Biochemist: How does a binder grip a surface where a few small hydrophobic side chains lie among glutamates, histidines and basic residues? That is the problem at this site on an HTH marR-type domain-containing protein from Listeriaceae.

The target is: MAGRYEIIAKSMSIVNRCGNTFKLNRLKEYGLGVGQLRYITTLYHHGGLSQDTIVKRFMVDKANVARHIQRLEDLGMIRREVDQTDKRKHLIYLTEKGQEVQPIIEETMKAWSGILTDGFTEEEREQLVHLLVRMAENAQNFQEEVSGDEGTE

The starting minibinder, 79 residues long, is: MSPDERFLARVARELIAEFRRVIAEEGRISEAELRRKARRVGFRFYLYGLSRQKEAAAELRKLASENSPALQEEVDIFL

Computed backbone of the complex, before any changes:
Amino acid sequence: MAGRYEIIAKSMSIVNRCGNTFKLNRLKEYGLGVGQLRYITTLYHHGGLSQDTIVKRFMVDKANVARHIQRLEDLGMIRREVDQTDKRKHLIYLTEKGQEVQPIIEETMKAWSGILTDGFTEEEREQLVHLLVRMAENAQNFQEEVSGDEGTE
Amino acid sequence: MSPDERFLARVARELIAEFRRVIAEEGRISEAELRRKARRVGFRFYLYGLSRQKEAAAELRKLASENSPALQEEVDIFL
């Protein structure tokens, strides 16, 4: 008999795999991978951000961020500008092409969320959000603890 | 107001209340613990999408900036 932790892992894997297929099918004409969507959405709502700020916000290693930024630049979704207040820094902005993709990302995410929660009551939808936020927080806290102990050697 | 808007407004009020409790602990806990608690509120703001809600984000930013640089630094990561 499967334990609750096995059920959680299996379910999350299925949700993630099916979600990636759904999102890629909607976004393939733009050349976007799933990992780039959060970059577009963040820059859409925030405006200019440095790579260092993106690293801090996403809690993902620098090399990973650099690869995604380079890909988005190659696709014409972002542009770089020198920060006028600190010329050693570059700020990353969405291009017009990148801005035009955001509504499609939103529609895609809304559609997928609707599929996942089909038949849920409003109470179930709210509780699901709270539980997922708690899981994300637990995962992030664990990752920060692992990263935070490197300076005590 | 839509159900989503009511839900997010409720969450925002709860997170702001939690942040006020963090502010009240300043001087009674270590700066490291204060920063950790503030960061958790900011991270929850981000996870619920409240960083994109102008009024809620402005309120959190105002509370942090009015009380200490440490609190402001931690929430600014996510706002």
């Amino acid at each position: 008999m499967a334990g609750r932790y096995e059920i959680i892992a299996k379910s999350m894997s299925i949700v993630n795999r099916c979600g990636n297929t759904f999102k890629l099918n909607r976004l393939k004409e733009y050349g976007l991978g799933v990992g780039q969507l959060r970059y577009i959405t963040t820059l859409y709502h925030h405006g200019g951000l440095s790579q260092d700020t993106i690293v801090k916000r996403f809690m993902v290693d620098k090399a990973n961020v650099a690869r995604h930024i380079q890909r988005l630049e190659d696709l014409g979704m972002i542009r770089r500008e020198v920060d006028q207040t600190d010329k050693r820094k570059h700020l990353i902005y969405l291009t017009e092409k990148g801005q035009e993709v955001q509504p499609i990302i939103e529609e895609t995410m809304k559609a997928w969320s609707g599929i996942l929660t089909d038949g849920f009551t409003e109470e179930e939808r709210e509780q699901l959000v709270h539980l997922l936020v708690r899981m994300a927080e637990n995962a992030q806290n664990f990752q920060e603890e692992v990263s935070g102990d490197e300076g005590t050697e | 107001m839509s159900p989503d808007e009511r839900f997010l407004a409720r969450v925002a009020r709860e997170l702001i209340a939690e942040f006020r409790r963090v502010i009240a602990e300043e001087g009674r806990i270590s700066e490291a613990e204060l920063r950790r608690k503030a960061r958790r509120v900011g991270f929850r703001f981000y996870l619920y999408g409240l960083s994109r809600q102008k009024e809620a984000a402005a309120e959190l930013r105002k509370l942090a900036s009015e009380n200490s640089p440490a609190l402001q630094e931690e929430v600014d990561i996510f706002l």

Structural biologist: The structures and binding outcomes here are computational estimates, and none has been measured. The binder's first two helices lie against the target helix carrying Glu126, Val133 and Glu137, while its fourth helix meets target Lys56 and Arg57.

Biochemist: Each step edits the running best, initially that starting binder. What does R39Y do in helix 2?

Structural biologist: It ranks lower and is dropped. Binder Arg39 has no steady partner here, whereas tyrosine rests against target Met59. That added contact does not explain the decline.

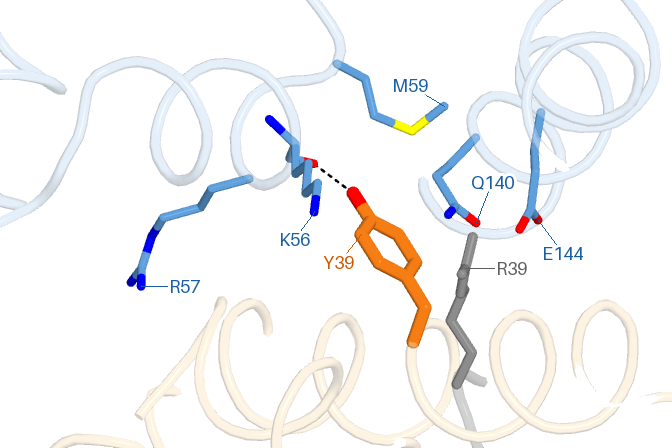
R39Y, with the old side chain gray, the new one orange, and target residues including Met59 and Glu144 blue. Throughout, dashed lines are the polar contacts of just the one model drawn; a bond that most other predictions lack is treated as absent in the text.

Biochemist: And L47H+R52K, in helix 2 and the following loop?

Structural biologist: Predicted affinity decreases, so neither stays. Binder Leu47 touches target Val133 and Ala136, but histidine keeps only Val133. Binder Lys52 meets target His45 as arginine does, while binder Phe78 loses a backbone hydrogen bond to target Arg57. A polar ring may suit the hydrophobic patch poorly, though neither swap is isolated.

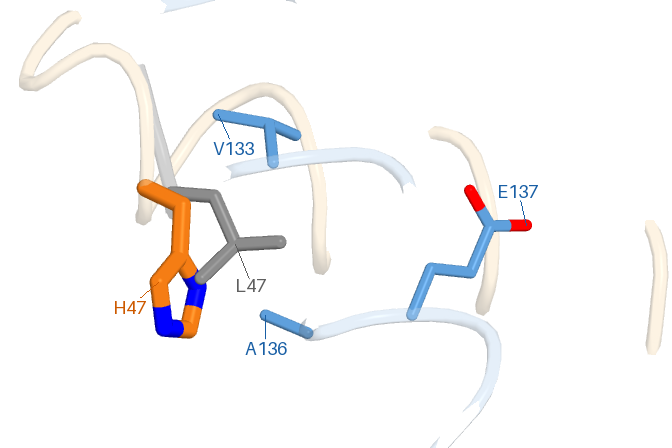
L47H beside target Val133, Ala136 and Glu137.

Biochemist: What about E25D in helix 1?

Structural biologist: The ranking hardly moves, and the starting design stays. Neither acid makes steady contact with the target.

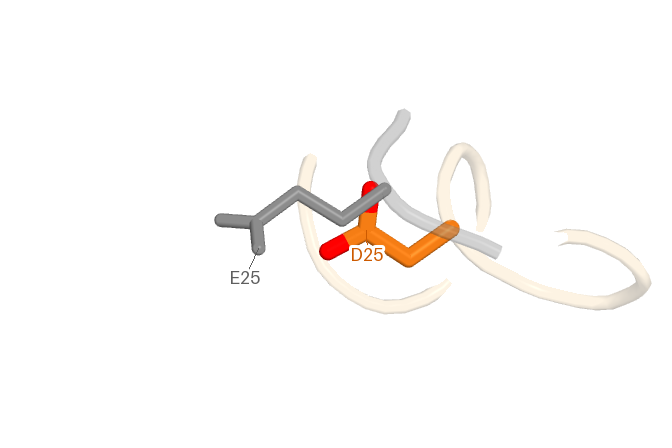
E25D, with no target residue close enough to draw.

Biochemist: How does F43R fare in helix 2?

Structural biologist: It is expected to enhance affinity and becomes the running best. Phenylalanine lies against target Glu137 and Gln140. Arginine still leans on Gln140, but adds hydrogen bonds to target Gln140 and Asn141 and a salt bridge to Glu144. A long, positive hydrogen-bond donor plausibly suits these amides and acids better than a nonpolar ring. Binder Leu47 also gains contact with target Glu137.

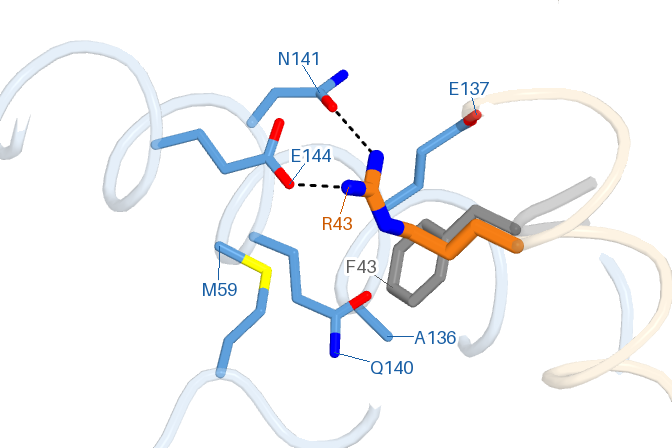
F43R among target Glu137, Gln140, Asn141 and Glu144.

Biochemist: What follows from L47P in the same helix?

Structural biologist: Predicted affinity decreases sharply, so leucine stays. Binder Leu47 covers target Val133, Ala136 and Glu137, whereas the proline variant cannot be placed reliably on the target. Proline lacks a backbone amide hydrogen and probably disrupts the helix.

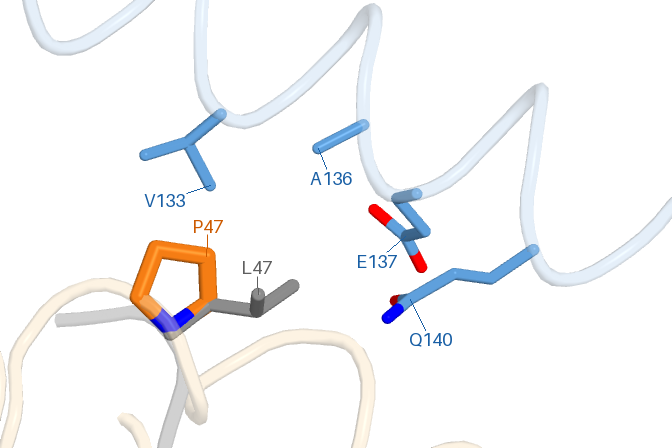
L47P near target Val133, Ala136 and Glu137.

Biochemist: And R44N, a turn earlier?

Structural biologist: That ranks lower and is set aside. Binder Arg44 lies along target Glu137 and forms a salt bridge with it; the shorter, neutral asparagine offers only a hydrogen bond. Binder Arg40 gains contact with that glutamate, apparently without compensating.

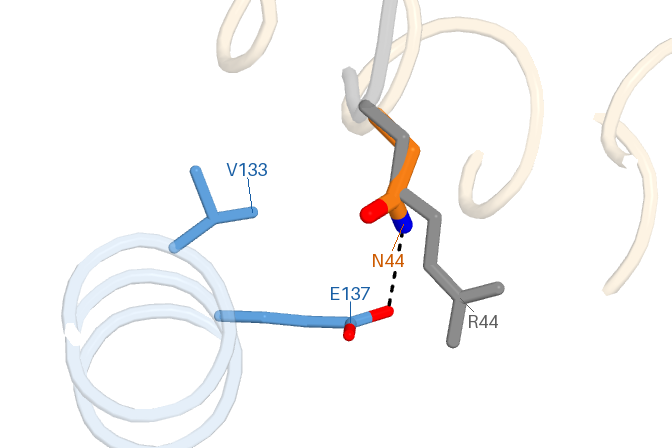
R44N beside target Val133 and Glu137.

Biochemist: What about E31D+F78Y, in helices 2 and 4?

Structural biologist: Predicted affinity is essentially unchanged, and neither is kept. Binder position 31 has no steady partner either way, and both rings at 78 rest on target Arg57. Binder Arg40 gains packing and a hydrogen bond with target Asn141, without evident benefit.

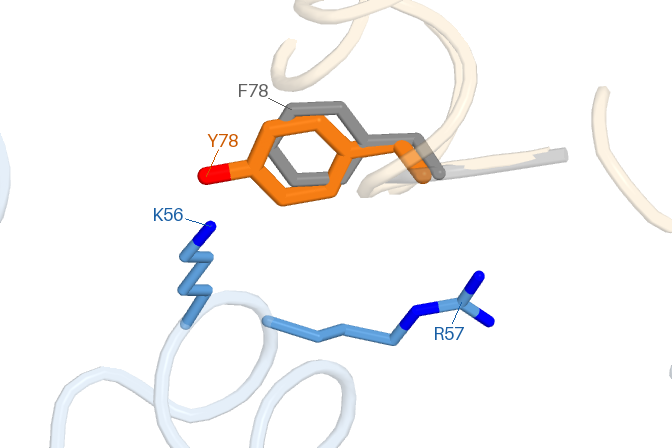
F78Y beside target Lys56 and Arg57.

Biochemist: What does R39Y+S51Y do, in helix 2 and the following loop?

Structural biologist: Predicted affinity increases, and both swaps join the running best. Binder Arg39, by now salt-bridged to target Glu144, gives way to a tyrosine that hydrogen-bonds to it. Binder Ser51 only grazes target His46, whereas tyrosine settles against target His45. Binder Arg40 gains a salt bridge to target Glu144 and a hydrogen bond to Asn141, and binder Arg52 pairs with target Glu106.

R39Y alone ranks lower in the starting design, so the gain could reflect binder Tyr51, the presence of Arg43, or the combination.

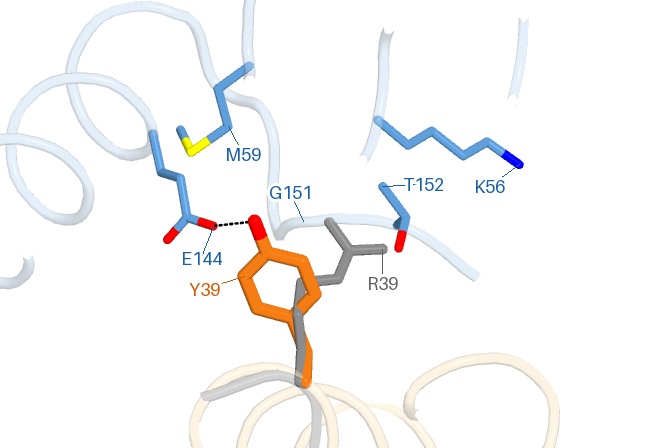
R39Y near target Lys56, Met59 and Glu144.

Biochemist: And F78Y by itself?

Structural biologist: It ranks about level, so phenylalanine remains. Either ring meets target Arg57, suggesting the hydroxyl adds little. Binder Arg40 loses its bonds to target Asn141 and Glu144, and binder Arg44 its packing against target Glu137, at no clear cost.

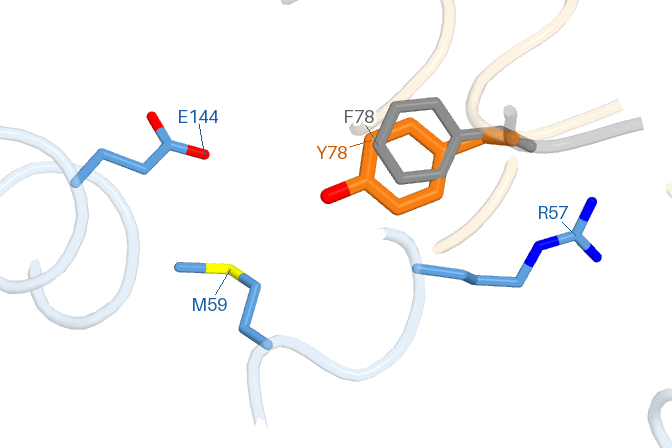
F78Y with target Arg57, Met59 and Glu144.

Biochemist: How about R43T+D76Y, in helices 2 and 4?

Structural biologist: The pair is expected to reduce affinity greatly and is discarded. Binder Thr43 merely brushes target Gln140, losing arginine's bonds to Asn141 and Glu144. Binder position 76 trades a faint contact with target Arg57 for one with His46. Binder Arg40 leaves target Asn141 and Glu144 for Glu137, and binder Phe78 leaves target Arg57. Losing arginine's reach and charge is a likely cause, but the tyrosine may contribute.

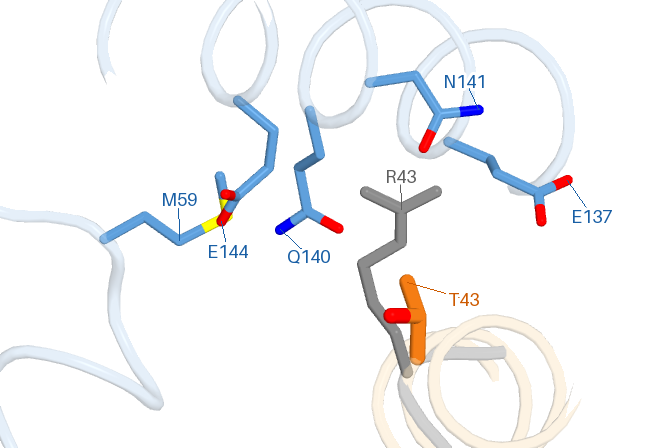
R43T facing target Gln140, Asn141 and Glu144.

Biochemist: What happens with R44K+I77S, in those same helices?

Structural biologist: Predicted affinity holds roughly steady, and the running best stands. Binder Lys44 still lies along target Glu137, without the salt bridge. Binder Ser77 loses isoleucine's packing against target Lys56 and Arg57 but retains the backbone hydrogen bond to Arg57. Smaller rearrangements include binder Tyr51 reaching target His46. Set beside R44N, this suggests that length or positive charge at 44 matters more than that particular bridge.

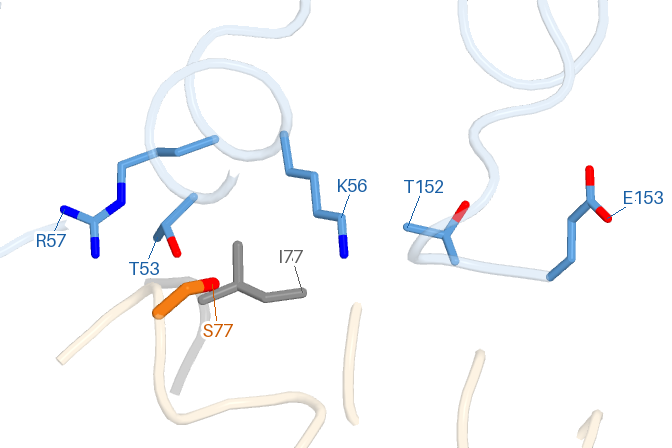
I77S near target Thr53, Lys56 and Arg57.

Biochemist: And R10H+L79D, in helix 1 and at the C terminus?

Structural biologist: It ranks far lower and is dropped. Binder Arg10's salt bridge to target Glu126 gives way to histidine resting on target His130. Binder Asp79 loses leucine's light touch on target His46 and Arg57. The whole binder shifts, and its loop loses contacts with target His45 and Glu106. Either swap could be responsible.

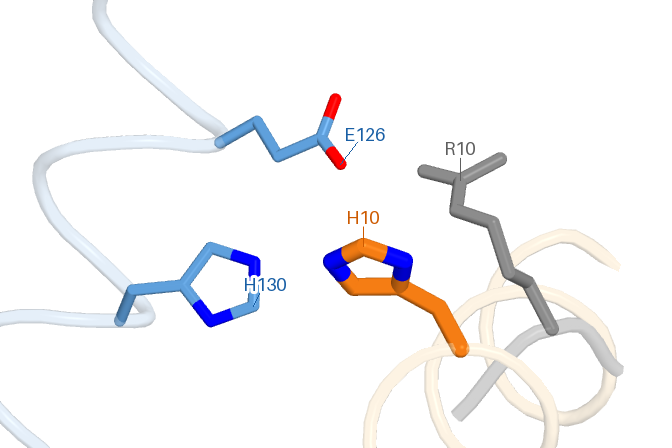
R10H beside target Glu126 and His130.

Biochemist: What about R10E+E74Y, in helices 1 and 4?

Structural biologist: Predicted affinity decreases, so both are left behind. Binder Glu10 loses the bridge to target Glu126 and may be repelled by it. Binder position 74 has no steady partner before or after, which points toward position 10 without proving it. Binder Arg52 also loses a hydrogen bond to target His45, and binder Phe78 its contact with target Arg57.

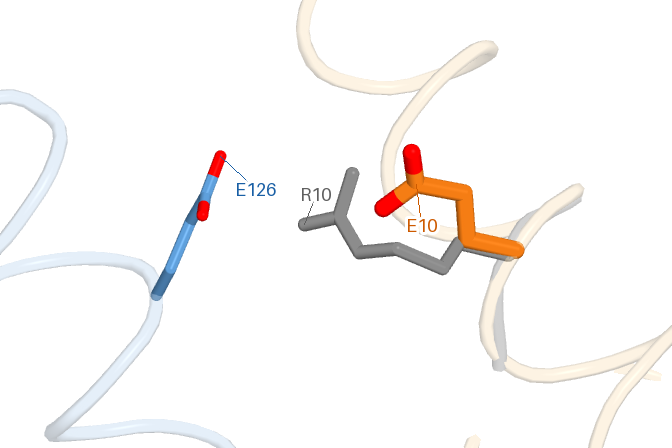
R10E opposite target Glu126.

Biochemist: What does D76E do in helix 4?

Structural biologist: The ranking is much the same, and aspartate stays. Both acids only skim target Arg57, despite glutamate's extra length.

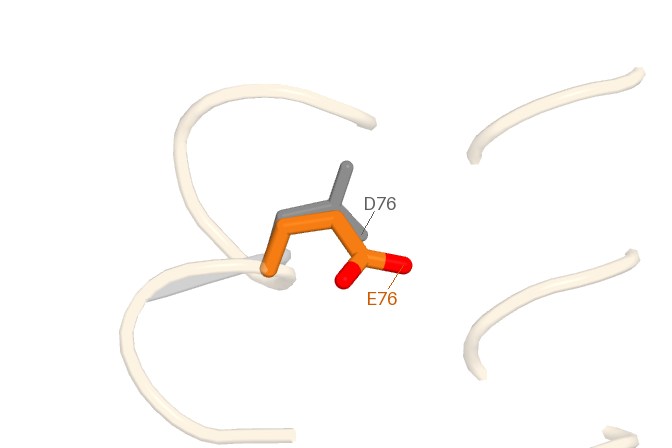
D76E, with no target residue near enough to show.

Biochemist: And P3S, early in helix 1?

Structural biologist: No appreciable affinity change is predicted, so proline remains. It scarcely reaches target Glu122, while serine hydrogen-bonds there. That gain may be offset as binder Arg52 loses bonds to target His45 and Glu106, and binder Leu47 loses contact with target Glu137.

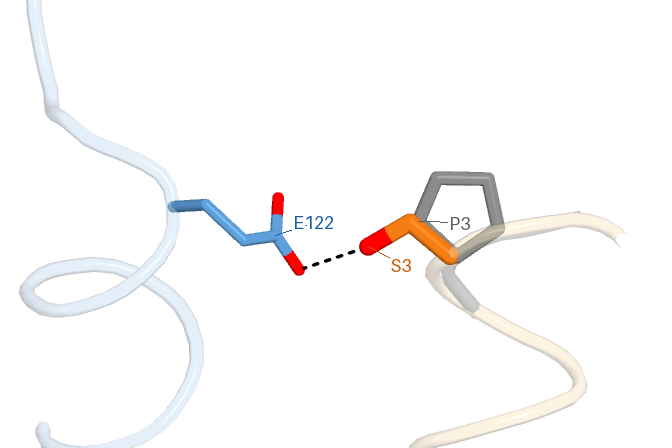
P3S beside target Glu122.

Biochemist: How does R43F+Y46R fare in helix 2?

Structural biologist: Predicted affinity decreases steeply, and the pair is rejected. Beforehand, binder Arg43 engages target Gln140, Asn141 and Glu144, and binder Tyr46 rests on target Arg57. Afterward, no dependable bound arrangement emerges. Undoing F43R probably hurts, and the new arginine may repel target Arg57, but their shares are unknown.

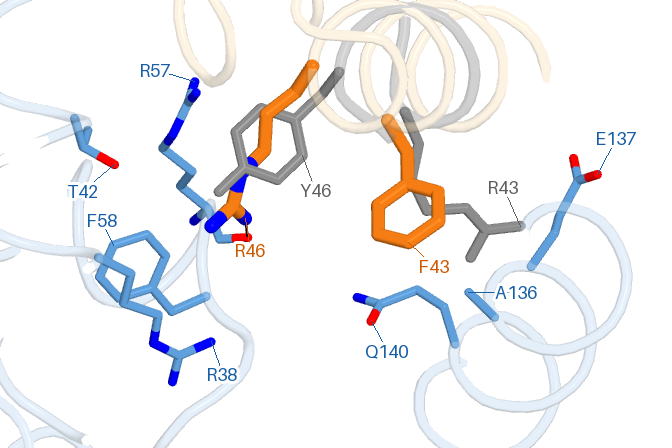
R43F+Y46R with target Arg57, Phe58, Glu137 and Gln140.

Biochemist: And L47M, in that helix too?

Structural biologist: It ranks far lower, so leucine is retained. Methionine keeps target Val133 but loses Ala136 and Glu137. New contacts elsewhere, including a hydrogen bond from binder Tyr39 to the backbone of target Lys56, do not compensate. Since both side chains are hydrophobic, leucine's branched shape seems to matter.

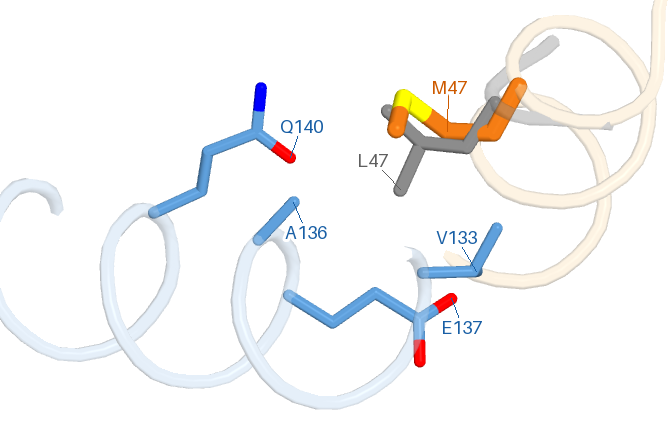
L47M against target Val133, Ala136 and Glu137.

Biochemist: Which design ranks highest overall?

Structural biologist: The one carrying R39Y+F43R+S51Y. It ranks far higher than the start, and its interface is predicted with confidence.

Its sequence is: MSPDERFLARVARELIAEFRRVIAEEGRISEAELRRKAYRVGRRFYLYGLYRQKEAAAELRKLASENSPALQEEVDIFL

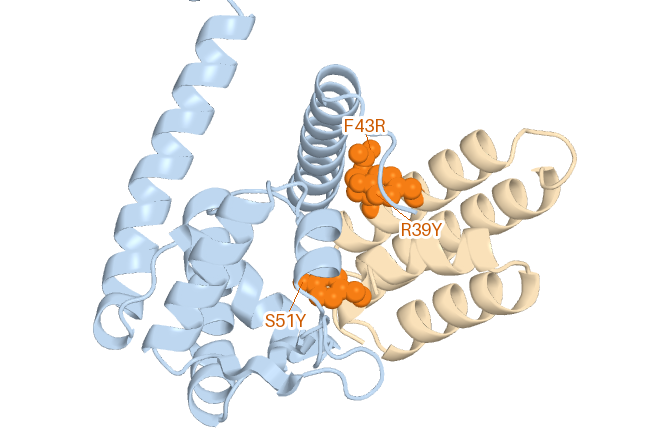
The final complex, with the target pale blue, the binder pale orange, and side chains changed from the start as orange spheres.

Biochemist: So what does this target want from a binder?

Structural biologist: The predictions favor leucine at binder position 47, over target Val133 and Ala136, with long, positive side chains facing the surrounding acids. Binder Arg43 and Arg40 meet target Asn141 and Glu144, arginine or perhaps lysine at 44 meets target Glu137, and binder Arg10 pairs with target Glu126.

Binder Tyr39 and Tyr51 are favored together, at target Glu144 and His45 respectively. Aromatic rings at binder positions 46 and 78 rest on target Arg57. Binder Phe7 and Tyr48 cover target Val129 and His130, though no swap tests them.

The predictions disfavor proline or methionine at binder position 47, asparagine at 44 and phenylalanine at 43. Paired swaps also caution, less conclusively, against histidine at 47, threonine at 43, arginine at 46, aspartate at 79 and removing the positive charge at 10.